# Mutating a nanobody against a Sporosarcina cytosolic protein

The nanobody covered a compact surface on its target, a cytosolic protein from Sporosarcina: a short strand, the loops at either end and parts of the neighboring helices. All structures and binding changes described here were predicted by computation, not observed in experiments.

Target sequence: MNEFYDVLQLLKKFGVIIYTGNKRQDSIVMESEVKELYDHQFIDKQTYLQALLVLRREINKNDVR

Starting nanobody: AVQLQASGGGFVQPGGSLRLSCAASGFTFSDSSMGWFRQAPGKEREFVSAISAGLDFTYYADSVKGRFTISRDNSKNTVYLQMNSLRAEDTATYYCAAVRSPYSVRTHEGYYDYWGQGTQVTVSS

Backbone model:
Amino acid sequence: MNEFYDVLQLLKKFGVIIYTGNKRQDSIVMESEVKELYDHQFIDKQTYLQALLVLRREINKNDVR
Amino acid sequence: AVQLQASGGGFVQPGGSLRLSCAASGFTFSDSSMGWFRQAPGKEREFVSAISAGLDFTYYADSVKGRFTISRDNSKNTVYLQMNSLRAEDTATYYCAAVRSPYSVRTHEGYYDYWGQGTQVTVSS
């Protein structure tokens, strides 16, 4: 789990597909969705924490244009 | 009460076209993701297509991609499924479904809170 696309594929595997038109906004929504997977025990803690690190990196890039 | 009324099914020859409609009431349509599922006799219900509430983002099962088009009209609280180039394997009962999800679509039926009664599509060969 190294990049944004990996988290997107994880969510897609569990039937969740996000599109807001902005990678930063996508990452914010994706964090909530990955938390849902973890809270319902579909993914383990290690996978969840790895996904969070990737998504927070995208959010913190300051994608304002 | 929530109602989803699917219509537009019928009998059609292979290669033909049908347009399904699903009229919704009793919930906030403009905040809801809408999906189409289908179930053939003796088979599990399967995902066909979905459209998000925001930006009209569409997603299709691989088996229907390029032949089916989902759309929505928020002024009429209605979602549509245009089905072209129909095949015998498209024969099924088609169900519309809804879930409050403004930014995403769902491909698994367990996510959907509200379901229509279905409309029959029969592609005879």

Numbering runs sequentially along each chain rather than by an antibody scheme. In the binder's CDR3 loop, Tyr103, Val105 and Thr107 formed backbone hydrogen bonds with target Tyr19, Ile17 and Gly15, respectively, while CDR2 packed alongside. Each variant carried one binder mutation and was compared with the parent sequence, the best design up to that point.

## 1. Serine 104 to phenylalanine

Binder Ser104 rested against Ile18 on the target strand. With phenylalanine there, predicted affinity fell. The model could not place this variant reliably, perhaps because the ring was too bulky for the space beside the strand.

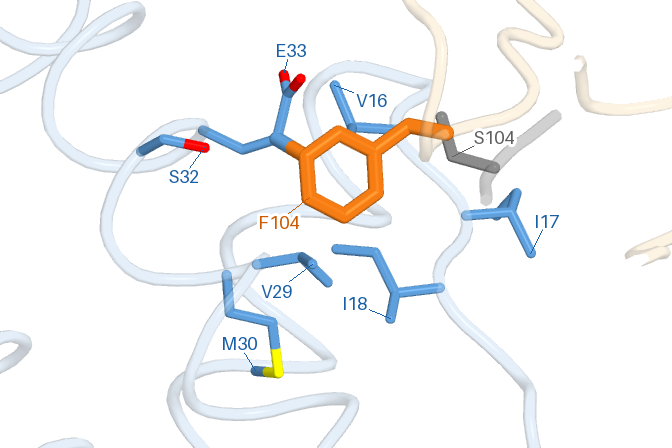
Serine 104 to phenylalanine, with the old side chain gray, the new one orange and target residues, including Ile18, Val29 and Glu33, blue. These views use one predicted model apiece and draw its polar contacts as dashes; only those that persist from model to model count as bonds in the text.

## 2. Phenylalanine 57 to serine

In CDR2, Phe57 lay against target Ile17 and Tyr19. Serine was computed to be unfavorable. No dependable complex emerged, but a small polar group would probably leave those largely hydrophobic side chains uncovered.

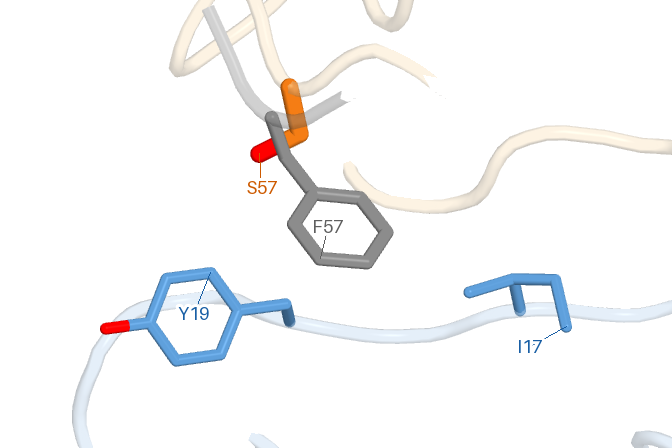
Phenylalanine 57 to serine, beside target Ile17 and Tyr19.

## 3. Tyrosine 111 to alanine

Binder Tyr111 touched target Val16 and hydrogen-bonded to the backbone of target Phe14. Alanine left predicted affinity about the same, and the parent sequence was retained. Ala111 made no lasting contact, suggesting that the tyrosine's interactions added little overall.

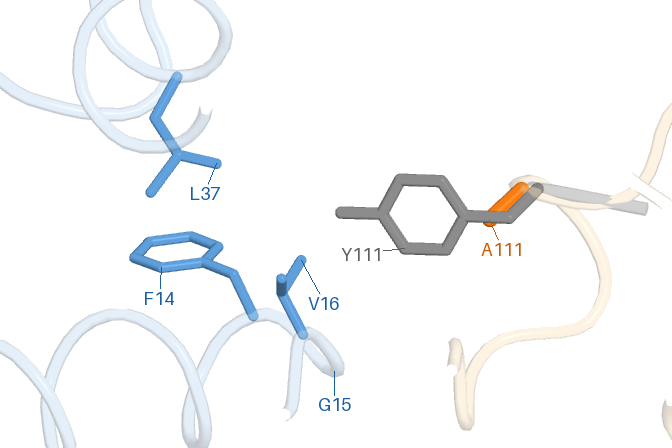
Tyrosine 111 to alanine, near target Phe14, Gly15, Val16 and Leu37.

## 4. Arginine 106 to leucine

Binder Arg106 leaned on target Val16 and formed a salt bridge with target Glu33. Leucine made the modelled interaction much weaker. The binding geometry was uncertain, though a likely cost was leaving the glutamate without its polar partner.

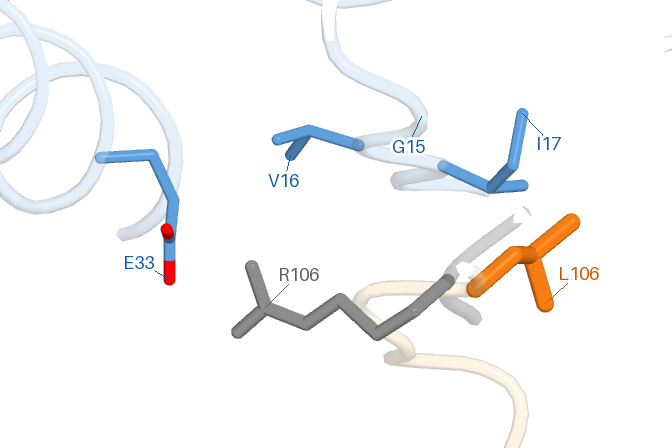
Arginine 106 to leucine, with target Val16 and Glu33.

## 5. Tyrosine 59 to isoleucine

Tyr59 of CDR2 contacted target Lys12 and Ile17. Isoleucine was expected to reduce affinity. The model settled on no clear arrangement; a shorter, branched side chain may have failed to cover the same surface as the flat ring.

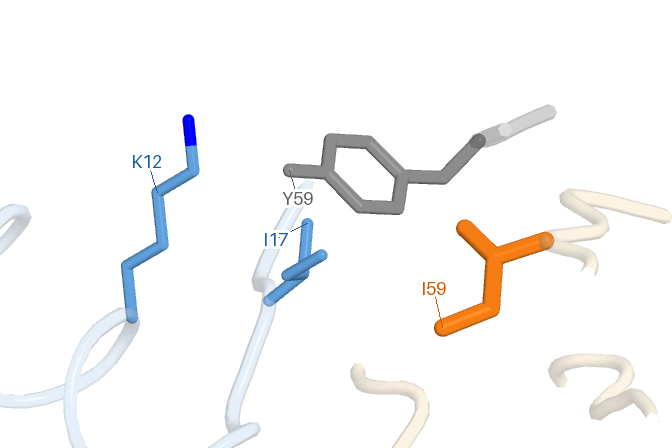
Tyrosine 59 to isoleucine, beside target Lys12 and Ile17.

## 6. Valine 105 to threonine

Binder Val105 met target Ile17 through both packing and a backbone hydrogen bond. Predicted affinity fell sharply with threonine, and the complex could not be modelled with confidence. The two side chains are nearly the same shape, so the probable problem was a hydroxyl replacing a methyl against a hydrophobic neighbor.

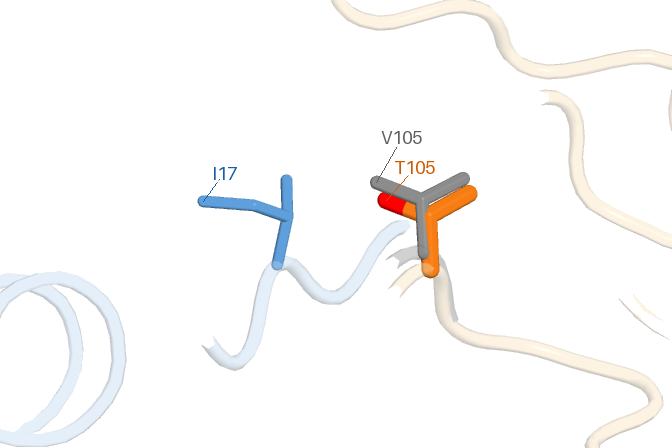
Valine 105 to threonine, next to target Ile17.

## 7. Tyrosine 103 to lysine

Besides its backbone bond to target Tyr19, binder Tyr103 touched target Thr20 and Val29. Lysine was expected to hurt binding. Its contacts could not be assigned reliably, but a flexible, charged side chain plausibly suited this uncharged patch poorly.

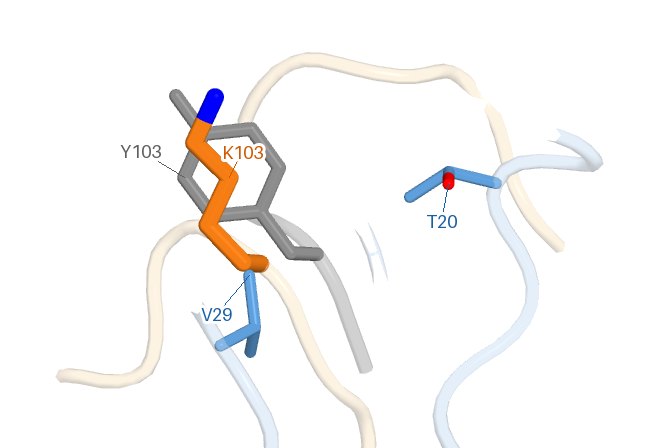
Tyrosine 103 to lysine, near target Thr20 and Val29.

## 8. Threonine 58 to alanine

Thr58 sat between two interface residues of CDR2 without steadily touching the target. Alanine was computed to be favorable and entered the parent sequence. Ala58 made no stable contact either, and binder Tyr103 lost its packing with target Val29. The contacts did not explain the gain, which may have come from the way the loop sat.

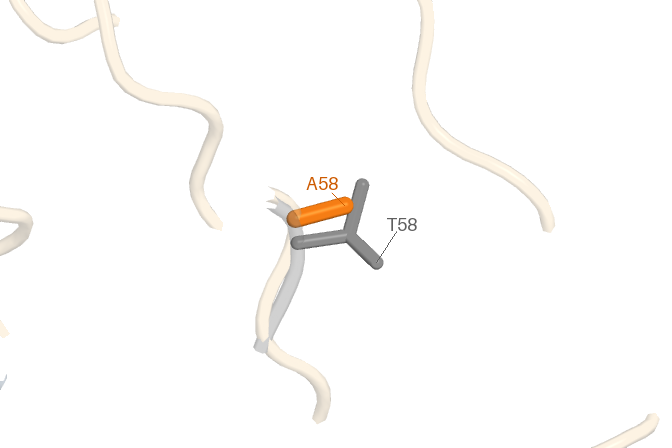
Threonine 58 to alanine, with no target residue close enough to draw.

## 9. Arginine 106 to asparagine

In the new parent sequence, binder Arg106 still spanned target Val16 and Glu33. Asparagine was computed to be strongly unfavorable, and no trustworthy structure resulted. Although polar, it was probably too short to cover the valine and reach the glutamate.

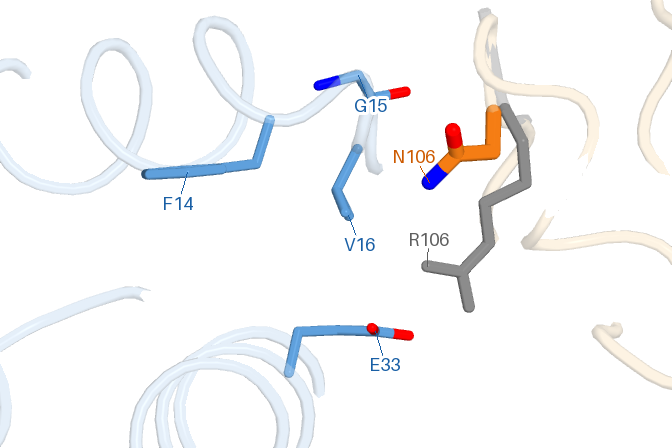
Arginine 106 to asparagine, with target Phe14, Gly15, Val16 and Glu33.

## 10. Threonine 107 to glutamate

Binder Thr107 paired its backbone with that of target Gly15. Glutamate was expected to reduce affinity greatly. The variant's placement was unresolved, but a long, charged side chain may have disturbed this close approach of the two backbones.

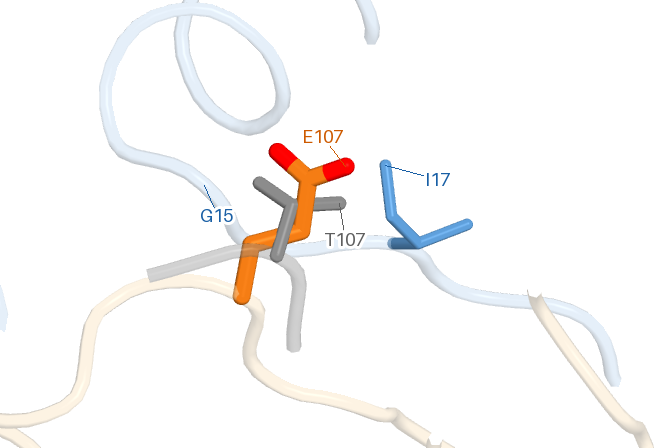
Threonine 107 to glutamate, near target Gly15 and Ile17.

## 11. Threonine 107 to serine

The same threonine, bonded to target Gly15, was next shortened by one methyl group. The modelled interaction got weaker. Ser107 kept the backbone bond, while binder Tyr59 and Tyr103 gained contacts with target Lys12 and Val29, respectively, so the contacts did not account for the decline. Threonine's branching, absent from both serine and glutamate, may have steadied the backbone.

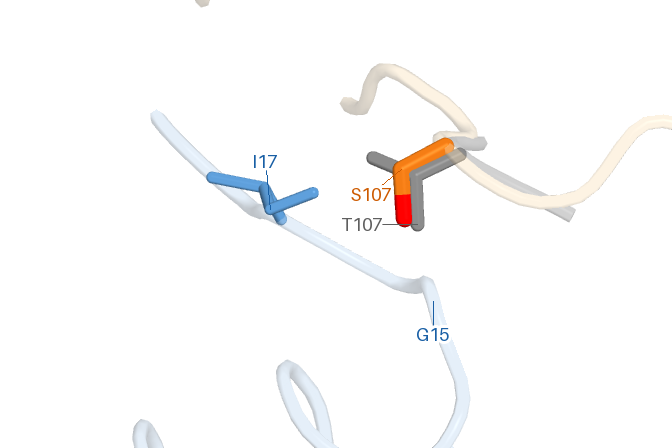
Threonine 107 to serine, near target Gly15 and Ile17.

## 12. Phenylalanine 57 to tyrosine

This mutation added a hydroxyl to the binder ring covering target Ile17 and Tyr19. Predicted affinity fell. Tyr57 touched the same two residues, leaving the cause unclear; possibly the hydroxyl lost access to water without gaining a hydrogen bond to the target.

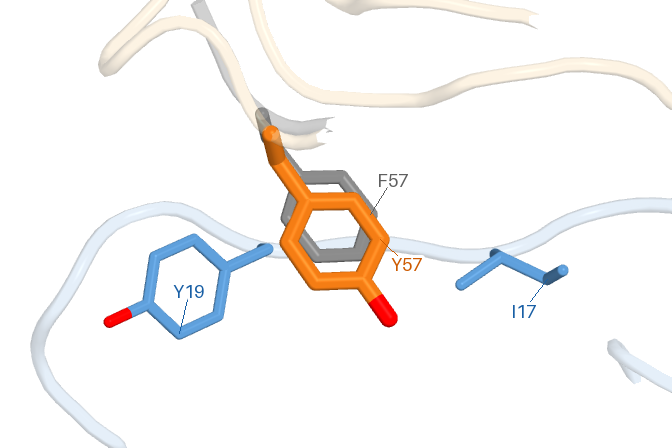
Phenylalanine 57 to tyrosine, beside target Ile17 and Tyr19.

## 13. Proline 102 to leucine

Pro102 of CDR3 had no persistent contact with the target. Leucine was expected to enhance affinity and was carried forward with Ala58. Leu102 also stayed off the target, but binder Ser104 gained a hydrogen bond to target Glu33. Removing proline's constraint on the backbone may have let the loop settle into a better fit.

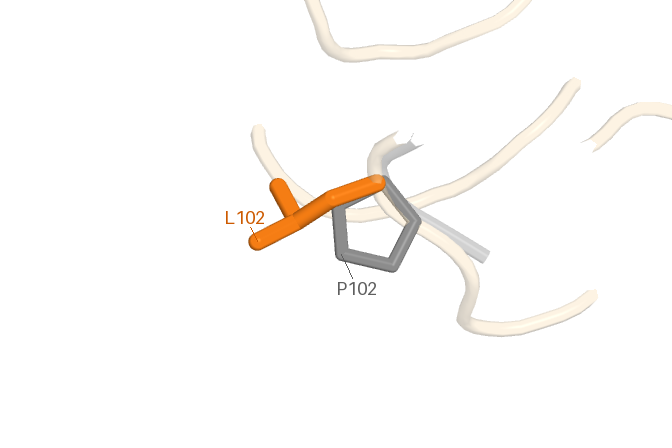
Proline 102 to leucine, with no target residue near enough to show.

## 14. Tyrosine 103 to leucine

In this parent sequence, binder Tyr103 contacted target Thr20 and Val29 and bonded to the backbone of target Tyr19. Predicted affinity was essentially unchanged with leucine, which was not adopted. Leu103 kept both packing contacts, although the backbone bond disappeared and binder Leu55 lost contact with target Tyr19. Set beside the lysine result, this suggested that hydrophobic bulk mattered more here than aromaticity.

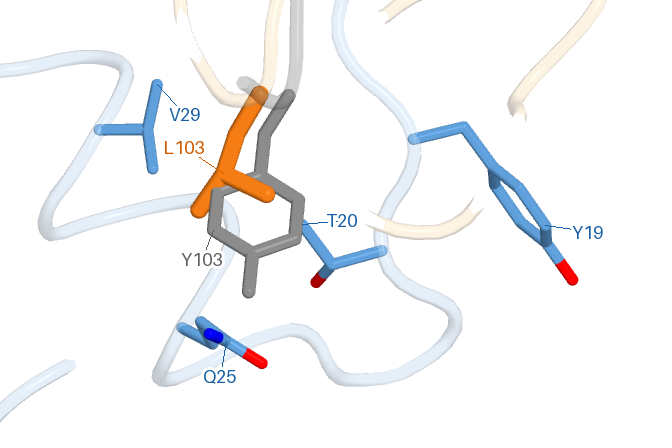
Tyrosine 103 to leucine, among target Tyr19, Thr20, Gln25 and Val29.

## 15. Arginine 100 to serine

Arg100 of CDR3 made no regular contact with the target. With serine, the modelled interaction was about as strong, and the parent sequence stayed as it was. Ser100 did not engage the target either, so length and charge apparently mattered little here.

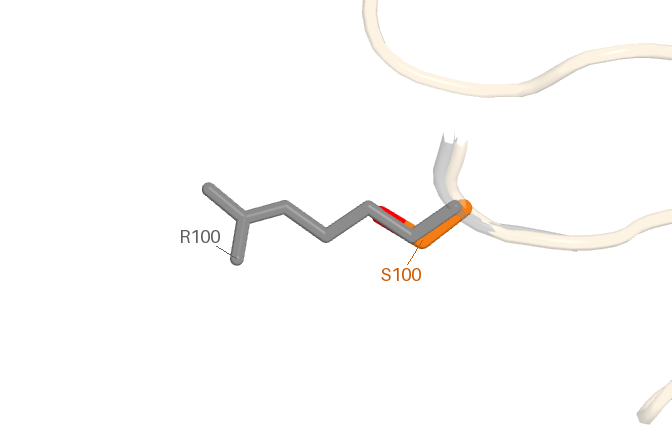
Arginine 100 to serine, with no target residue within drawing distance.

## 16. Phenylalanine 57 to valine

Valine replaced the binder ring that rested on target Ile17 and Tyr19. Predicted affinity fell steeply, and the model gave no reliable binding mode. Hydrophobicity alone seemed insufficient: the position probably needed the reach and flat face of phenylalanine.

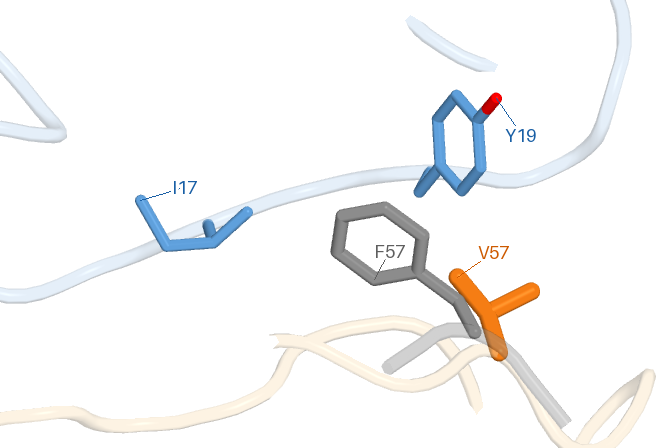
Phenylalanine 57 to valine, beside target Ile17 and Tyr19.

## 17. Arginine 106 to tyrosine

Binder Arg106 lay against target Val16 and paired its charge with target Glu33. With tyrosine, predicted affinity rose greatly, and this variant became the parent sequence. Tyr106 kept the valine contact and both packed against and hydrogen-bonded to the glutamate. A positive charge was thus apparently dispensable. The rigid ring likely supplied packing surface while holding a polar group far enough out, a combination that leucine and asparagine lacked.

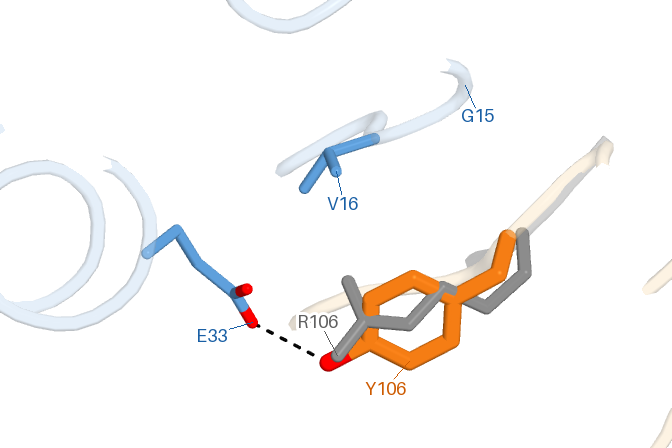
Arginine 106 to tyrosine, with target Gly15, Val16 and Glu33.

## The resulting design and what the target wants

The best design combined threonine 58 to alanine, proline 102 to leucine and arginine 106 to tyrosine. Its predicted affinity was far higher than that of the starting nanobody, and its interface was modelled with confidence.

Final nanobody: AVQLQASGGGFVQPGGSLRLSCAASGFTFSDSSMGWFRQAPGKEREFVSAISAGLDFAYYADSVKGRFTISRDNSKNTVYLQMNSLRAEDTATYYCAAVRSLYSVYTHEGYYDYWGQGTQVTVSS

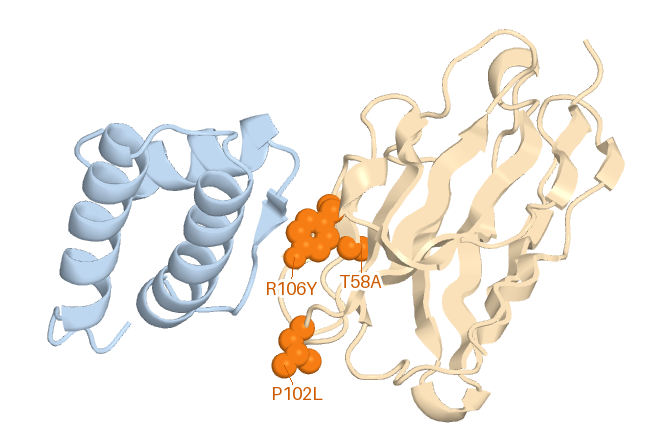
The whole final complex, with the target pale blue, the binder pale orange and the side chains that differ from the start as orange spheres.

The predictions favored a CDR3 that ran along the target strand, making backbone bonds from binder positions 103, 105 and 107. They preferred a sizable hydrophobic residue at 103, nonpolar valine at 105 and threonine at 107. Target Glu33 was best served by hydrogen bonds from a small serine at binder position 104 and a tyrosine at 106, which also covered target Val16. In CDR2, phenylalanine at 57 and tyrosine at 59 were the preferred cover for target Ile17.

Just outside the contact surface, the model favored binder Ala58 and Leu102, possibly for their effects on loop shape, and tolerated smaller residues at 100 and 111. Binder Leu55 and His108 touched the target but were never varied. The predictions argued against added polarity at 57 or 105, loss of the rings at 57 or 59, a bulky ring at 104, lysine at 103, glutamate or serine at 107, and side chains at 106 unable to reach target Glu33 with a polar group.